Nanobody mutations at a TorD binding site

The most distinctive residue of this site is a helical leucine, around which the starting nanobody gathered side chains from its framework and all three CDRs. The target is the chaperone protein TorD from Ignatzschineria, possibly just one domain of it. All structures and binding outcomes here were predicted by computation, and none was measured.

Target sequence: MKKMKQRAHEASMMAQLRSEIYQWFAQVFSKELEKEEIQIYQDGALNTIFDLFIEIGLSLEVERFQAAITDLAKITDPELELKADFAACFLLDEKNGAMPYASLYLSEDGMMYSEAERKMRELLSKSGLMILESFKEPSDHLAIYLSLLHKWCQQLREEIENESNISEYLYNEYLAQKTFIDDGILLWLPSWNDRLNRIAHCQTGFYQALGALLVAFLFAESDFLANELQN

Starting nanobody: QVQLVESGGGLVQAGGSLRLSCAASGFISDSAVSAWYRQAPGKQRELVAAILGDGRTIYADFVKGRFTISRGNAKNTVYLQMNSLSVEDTAVYYCATITSESSSLYKTYWGQGTQVTVSS

Computed backbone of the complex, before any changes:
Amino acid sequence: MKKMKQRAHEASMMAQLRSEIYQWFAQVFSKELEKEEIQIYQDGALNTIFDLFIEIGLSLEVERFQAAITDLAKITDPELELKADFAACFLLDEKNGAMPYASLYLSEDGMMYSEAERKMRELLSKSGLMILESFKEPSDHLAIYLSLLHKWCQQLREEIENESNISEYLYNEYLAQKTFIDDGILLWLPSWNDRLNRIAHCQTGFYQALGALLVAFLFAESDFLANELQN
Amino acid sequence: QVQLVESGGGLVQAGGSLRLSCAASGFISDSAVSAWYRQAPGKQRELVAAILGDGRTIYADFVKGRFTISRGNAKNTVYLQMNSLSVEDTAVYYCATITSESSSLYKTYWGQGTQVTVSS
């Protein structure tokens, strides 16, 4: 009983941290950065999140992303250049860009575009989540995947200490999260990241470093969830 | 709200040149992206060229070296100079402006299109 209450508390604390990371990734891939946000990053606002990434083994990806943030100080108008990079990476070219829609990378048999969006639309409907009403992208946009994970971590944090069967609850939630990450995101996200790294028109390296950090984080999340499912 | 009107399309012989213009009305932010897309019959719309808010230009592989995108001084007009045209360039050409919106990630404004027809 005391052992299970401590496990629920630890799971709640972890879910809070994971929820904040997913929320941050969802925000940064859903819209361009404004001048004030860039200044906050240059002032070290992300250092706490970076410490978490380093603790889970992502030091190389953090160092690359920190270097990209530091290099923004060398640019006369970093807001304009980052907005240009965002457009070049994500807004212009389905074929040679890295538009962050699952269906663009899952279409090996020519039928997958509508299937990925349909599956996400069904999941959002079954979940009763209102993310789509405020976000004007298709249901298979990367930011929607990340927003769902944010919300599920938030719900776990709120519910776990009131569950009568903590072990069964955690198993079911972690299995659902791992399946969603592995089968919903990681099937296509590495291909998206490959395209992102090949874009010759990006100048800052900011989104390439960020994309590499996200991919590495999701693999670390899959490993974390696999370990939790063994308990 | 932004409205875009293309002009300069028409019929031209292979090897010839055309200059497309796109006039914008309404407010256009300094960070806005201007682009030309085209759609041939039976094909999907594809990027031809873009000029980014910082002045960078992007060209699709098929048009590199033959076409030049440029902007007027006040960013209200965008041009596409098309040289060495071939029959494969026959399409409806669309001007687009991509800009940030406070309530969403971005919004793309489209013109109605201008026909370019290249005869042999």
């Amino acid at each position: 009983m005391k052992k299970m209450k401590q496990r629920a508390h630890e799971a709640s604390m972890m879910a809070q941290l994971r929820s904040e990371i997913y929320q941050w990734f969802a925000q940064v891939f859903s819209k361009e950065l404004e001048k004030e946000e860039i200044q906050i990053y240059q002032d070290g606002a992300l250092n706490t999140i970076f410490d978490l990434f380093i603790e889970i083994g992502l030091s190389l990806e953090v160092e690359r992303f920190q270097a990209a943030i530091t290099d923004l100080a060398k640019i006369t108008d970093p807001e304009l250049e980052l907005k240009a990079d965002f457009a070049a990476c994500f807004l212009l070219d389905e074929k040679n860009g890295a538009m962050p829609y699952a269906s663009l990378y899952l279409s090996e048999d020519g039928m997958m575009y509508s299937e990925a969006e349909r599956k996400m639309r069904e999941l959002l409907s079954k979940s009763g989540l209102m993310i789509l009403e405020s976000f004007k992208e298709p249901s298979d946009h990367l930011a929607i995947y990340l927003s769902l994970l944010h919300k599920w971590c938030q719900q776990l944090r709120e519910e776990i200490e009131n569950e009568s069967n903590i072990s069964e609850y955690l198993y079911n939630e972690y299995l659902a999260q791992k399946t969603f990450i592995d089968d919903g995101i990681l099937l296509w996200l590495p291909s998206w990241n490959d395209r992102l790294n090949r874009i010759a028109h990006c100048q800052t390296g900011f989104y390439q470093a960020l994309g590499a950090l996200l991919v590495a984080f999701l693999f670390a999340e899959s490993d974390f969830l696999a370990n939790e499912l063994q308990n | 709200q932004v409205q875009l009107v293309e002009s300069g399309g028409g019929l031209v012989q292979a090897g010839g040149s055309l200059r497309l213009s796109c006039a914008a009305s309404g407010f256009i932010s300094d960070s806005a992206v201007s682009a030309w897309y085209r759609q041939a019959p039976g094909k999907q719309r594809e990027l031809v060229a873009a000029i980014l808010g910082d002045g960078r230009t992007i060209y699709a592989d098929f048009v590199k070296g033959r076409f030049t995108i440029s902007r007027g001084n006040a960013k209200n007009t965008v041009y596409l100079q098309m040289n060495s045209l071939s029959v494969e360039d026959t399409a409806v050409y669309y001007c687009a402006t991509i800009t940030s919106e406070s309530s969403s990630l971005y919004k793309t404004y489209w013109g109605q299109g201008t026909q370019v027809t290249v005869s042999s």

Numbering is sequential along each chain and follows no antibody scheme. That leucine, target Leu92, touched binder Val33, Ala50 and Ile98, while binder Tyr37 hydrogen-bonded to its backbone. Each mutant was made from and compared with the incumbent, meaning the best design so far, and its mutations were kept only if it ranked better.

1. G53T, in CDR2, ranked worse. The glycine had only grazed target Leu80, and with threonine the binder could not be placed reliably. A branched side chain may have crowded the interface or restricted the loop's backbone.

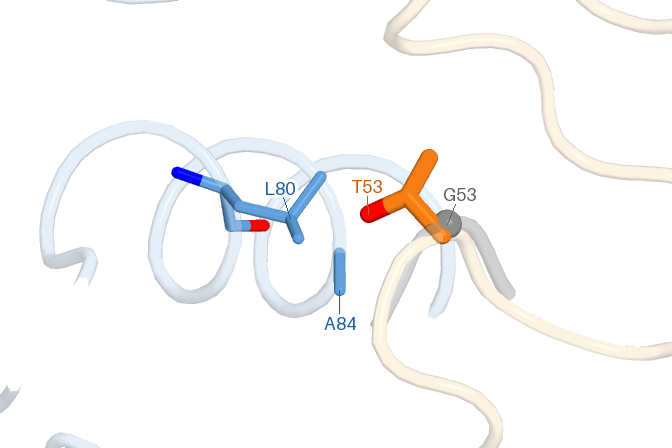
G53T laid onto the earlier pose, with the old residue gray, the new one orange, and target Leu80 and Ala84 blue. Only one of the repeated predictions is pictured each time, with dashes for its possible hydrogen bonds; a bond that most other predictions lack is treated as absent in the text.

2. L52N, also in CDR2, ranked far worse. Leucine had rested against target Ala84, whereas the mutant had no dependable pose. An alanine methyl offers an amide no hydrogen bond, so asparagine probably suited this patch poorly.

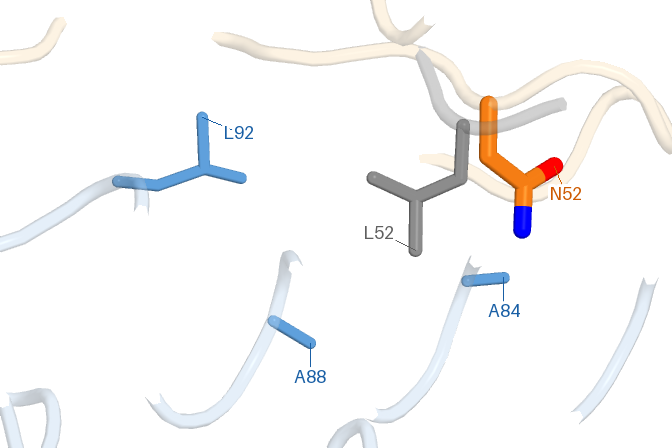
L52N overlaid on the earlier pose, beside target Ala84, Ala88 and Leu92.

3. Combining L52F with I98F in CDR3 gave a mutant that ranked worse. The original side chains had met target Ala84 and Leu92, respectively, and the new binding mode was uncertain. Both positions stayed hydrophobic, which points to size or shape, although either ring could have been responsible.

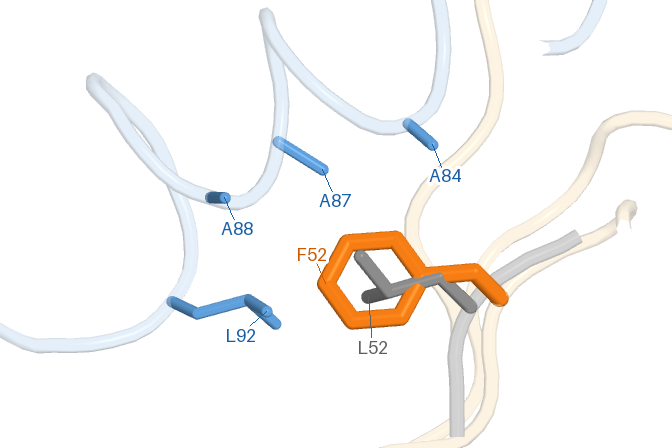
L52F with target Ala84, Ala87, Ala88 and Leu92.

4. R56E in CDR2, together with L105I in CDR3, ranked far worse. Arginine had formed a salt bridge with target Asp85 and hydrogen bonds to the backbones of Glu81 and His201, while leucine lay against target Ser30 and Lys31. No convincing pose emerged. Reversing a charge beside acidic residues was a plausible cause, but the two effects were not separated.

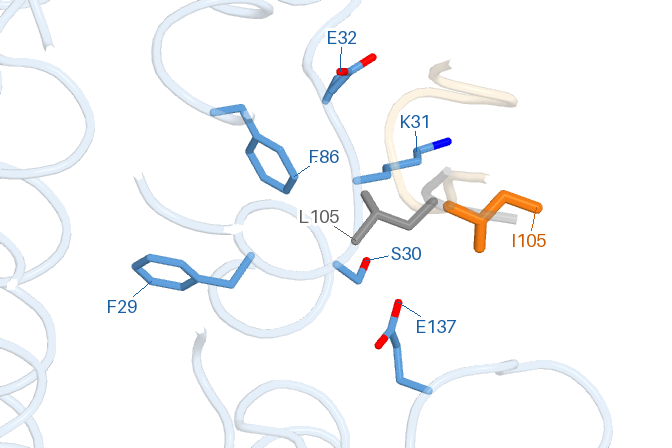
L105I on the earlier pose, near target Ser30, Lys31 and Glu32.

5. S31T, in CDR1, ranked about the same and was not kept. Serine had brushed target Leu80 and Lys83, and threonine, with its extra methyl, made fuller contact with Lys83. That packing brought no evident benefit.

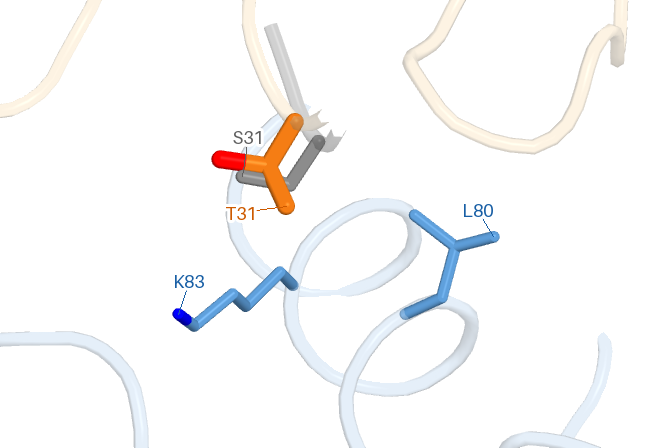
S31T beside target Leu80 and Lys83.

6. With R56K and the CDR3 mutation S100N, the design ranked worse. Binder Arg56 had held its polar network and Ser100 had hydrogen-bonded to target Glu32, but the mutant's contacts could not be assigned. Lysine keeps the charge without arginine's broad hydrogen-bonding group, which may have mattered, as may the change at position 100.

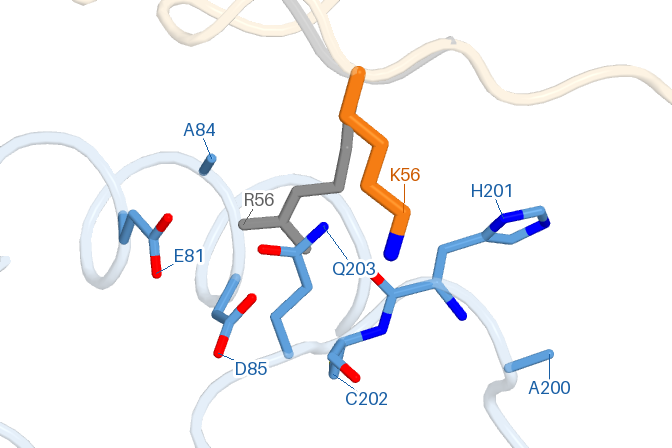
R56K on the earlier pose, with target Glu81, Asp85, His201 and Gln203.

7. L52A ranked worse. Shortening the side chain that had covered target Ala84 left the binder's placement in doubt. Alanine is nonpolar but probably too short to fill the same space.

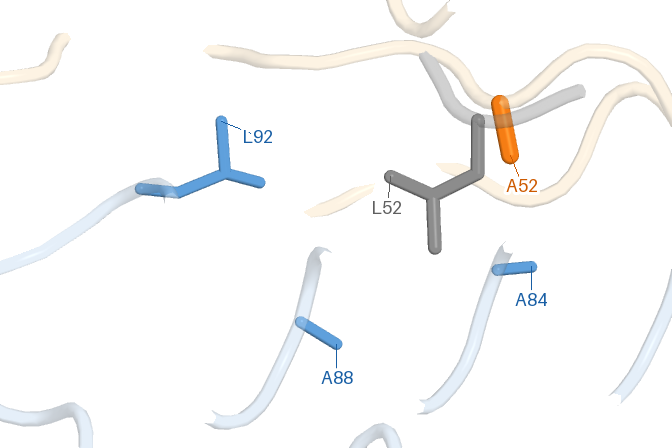
L52A superimposed on the earlier pose, facing target Ala84, Ala88 and Leu92.

8. The pair I58S and S100R ranked worse. In CDR2, Ile58 had packed against target Ala88 and His201, while binder Ser100 had bonded to target Glu32. The mutant lacked a trustworthy pose. Lost hydrophobic packing was a reasonable explanation, though this pair alone could not establish it.

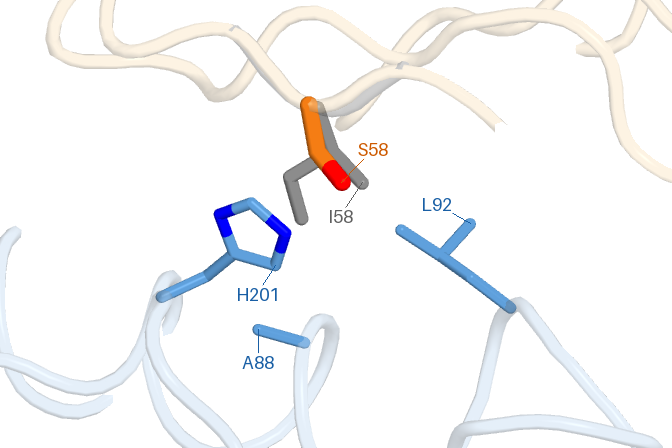
I58S on the earlier pose, near target Ala88, Leu92 and His201.

9. A32I in CDR1, together with D54N in CDR2, ranked better, and both mutations entered the incumbent. Binder Asp54 had sat near the like charge of target Glu81. Asparagine hydrogen-bonded to that glutamate and preserved the packing against target Leu80 and Ala84. Elsewhere, binder Ile98 reached target Leu91, and binder Tyr106 gained contacts with target Lys31 and the Glu32 backbone. Relief of repulsion was a likely contributor. Position 32 made no steady contact before or after, but an indirect effect remained possible.

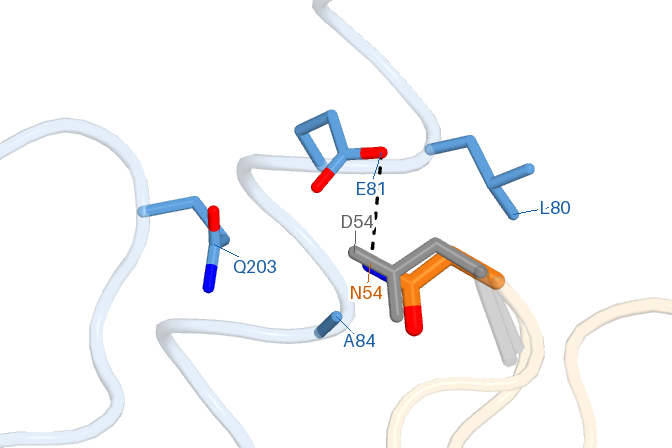
D54N with target Leu80, Glu81 and Ala84.

10. V33I, in CDR1, ranked worse than the new incumbent. Valine had touched target Leu92, and isoleucine reached Ala87 and Leu91 as well. Binder Leu47 also met target Leu92, but binder Tyr106 lost its contacts with target Lys31 and Glu32. Extra bulk at the centre may have disturbed the seating of CDR3.

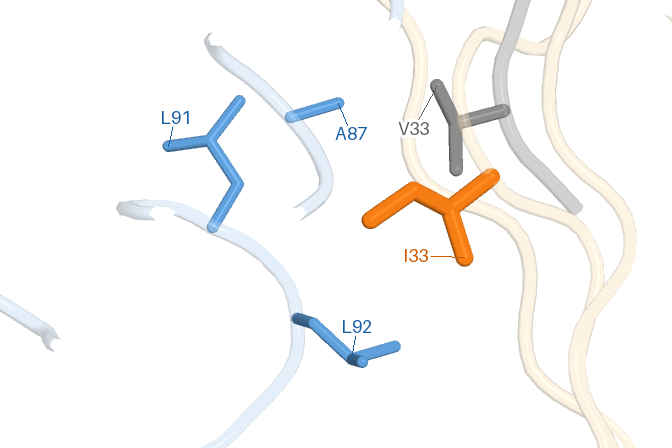
V33I beside target Ala87, Leu91 and Leu92.

11. The single mutant R56N ranked far worse. In the incumbent, arginine paired with target Asp85, bonded to the His201 backbone and lay against Cys202 and Gln203. Asparagine yielded no reliable complex, presumably because a short, neutral side chain could not maintain that network.

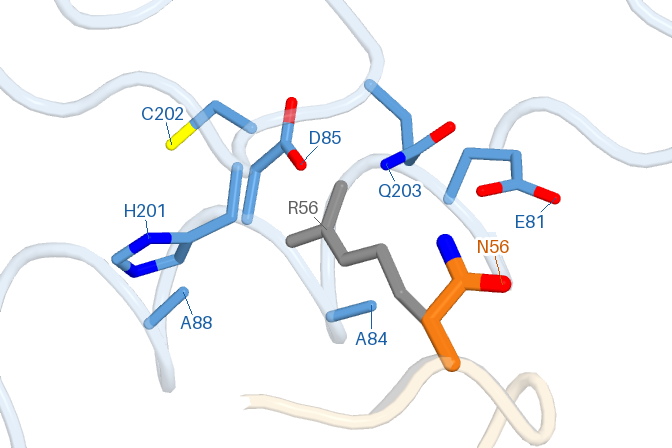
R56N with target Asp85, His201, Cys202 and Gln203.

12. R56E, this time alone, ranked worse. The binder adopted a different pose, in which glutamate had no steady target contact to replace those of arginine. Since charge reversal cost less than the neutral asparagine had, electrostatics alone could not explain the results at this position.

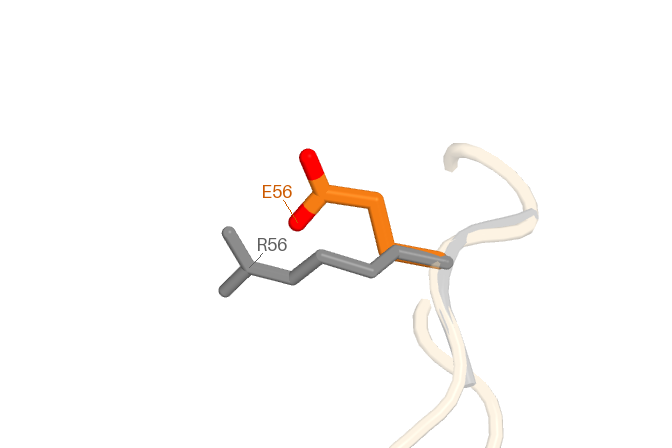
R56E with the old binder laid onto the new pose and no target residue near enough to draw.

13. Pairing N54D with S104L in CDR3 produced a mutant that ranked far worse. Asparagine had hydrogen-bonded to target Glu81, whereas the serine had no consistent partner. The new pose was unresolved. Restored repulsion from Glu81 would fit, but the added leucine could also have hurt.

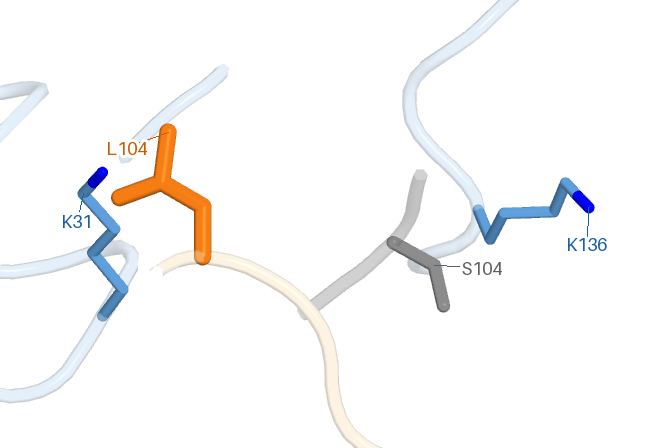
S104L on the earlier pose, near target Lys31 and Lys136.

14. A50I, in CDR2, ranked far worse. Alanine had sat directly against target Leu92, and with isoleucine no clear binding mode appeared. The small side chain probably left room that the target's leucine needed.

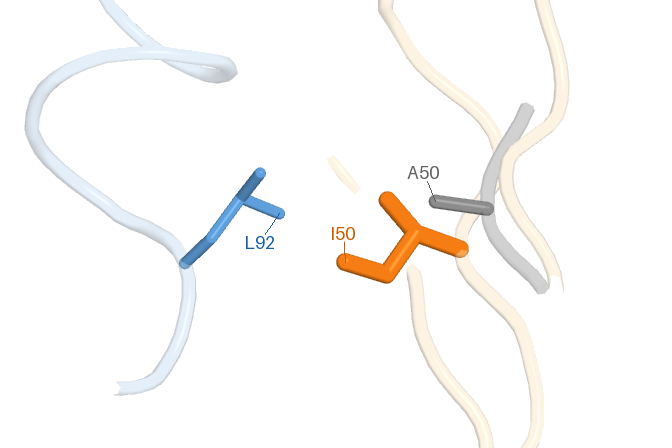
A50I next to target Leu92.

15. With A35V in CDR1 and N54M, the design ranked far worse. Binder Ala35 had just reached target Leu92, and binder Asn54 had bonded to target Glu81. The mutant could not be positioned with confidence. Valine may have crowded the leucine, methionine could not supply the same hydrogen bond, and either might account for the drop.

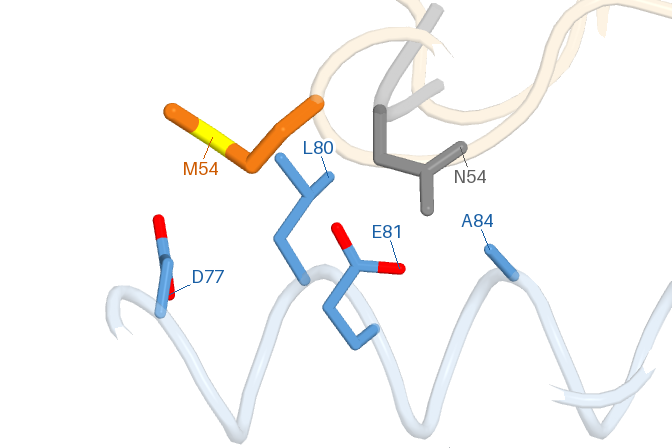
N54M with target Asp77, Leu80, Glu81 and Ala84.

16. S100R on its own ranked better and was carried forward. By this stage Ser100 had no steady target contact, and arginine only skimmed target Lys31, so local contacts did not explain the gain. New interactions appeared elsewhere: binder Ile32 met target Glu32, binder Leu47 met target Asn96, and binder Arg56 formed a salt bridge with target Glu81. The result cast suspicion on I58S in mutant 8, although that background differed.

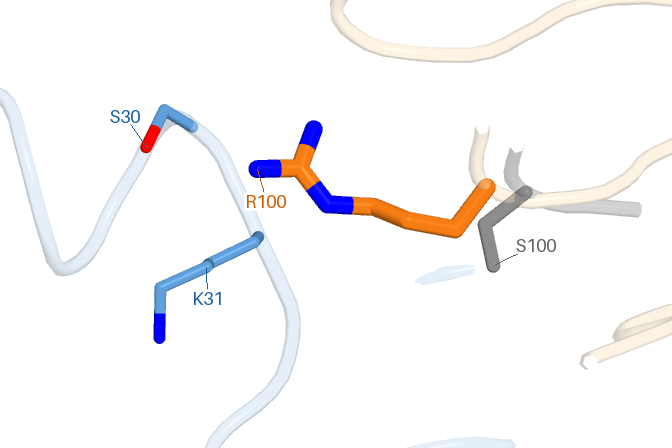
S100R beside target Ser30 and Lys31.

17. N54K ranked better and became part of the incumbent. Asparagine had contacted target Leu80, Glu81 and Ala84. Lysine stayed against Leu80 and formed a salt bridge with target Asp77, suggesting that a long, positive side chain suited this acidic stretch. As the pose shifted, binder Glu46 in the framework paired with target Lys95, and binder Leu52 and Arg56 reached target Lys83 and Leu80, respectively. The recently gained contacts of binder Ile32 and Leu47 disappeared, as did the bridge from Arg56 to target Asp85.

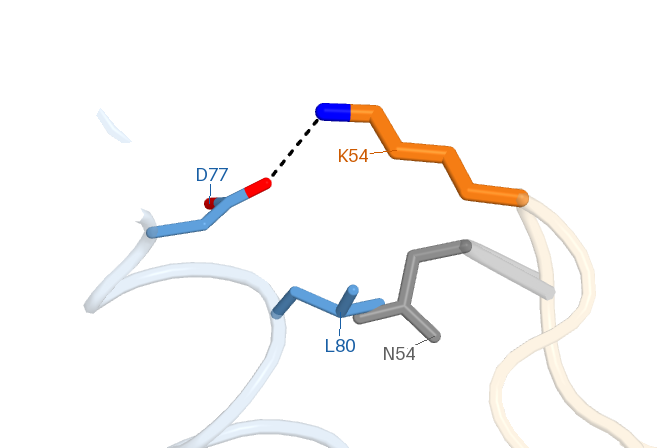
N54K with the old binder laid onto the new pose, near target Asp77 and Leu80.

Mutant 17 was the best overall. It differed from the start by A32I, D54K and S100R, ranked far better than the start, and had a confidently predicted interface.

Final nanobody: QVQLVESGGGLVQAGGSLRLSCAASGFISDSIVSAWYRQAPGKQRELVAAILGKGRTIYADFVKGRFTISRGNAKNTVYLQMNSLSVEDTAVYYCATITRESSSLYKTYWGQGTQVTVSS

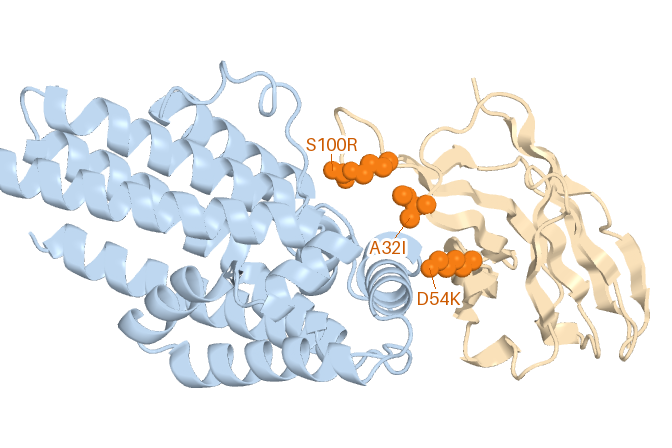
The final complex, with the target pale blue, the binder pale orange and the side chains that differ from the start as orange spheres.

The predictions favored a close-fitting hydrophobic cradle for target Leu92, formed by binder Val33, Tyr37, Leu47 and Ala50, with binder Ile98 and Tyr106 covering neighboring target Leu91. Added bulk was disfavored at position 33 and especially at 50. Against target Ala84, binder position 52 did best as leucine, ahead of a smaller or polar residue, with Ile58 packing alongside.

Facing target Asp77, Glu81 and Asp85, the predictions favored lysine at binder position 54 and arginine at 56. Every mutant that replaced that arginine or introduced an acid at either position ranked worse. Arginine was also preferred to serine at position 100, where it ultimately bonded to the backbone of target Ser30 despite the like charge of nearby Lys31. For better predicted binding, keep the hydrophobic centre snug without overfilling it, and present long, positive CDR2 side chains to the acidic edge.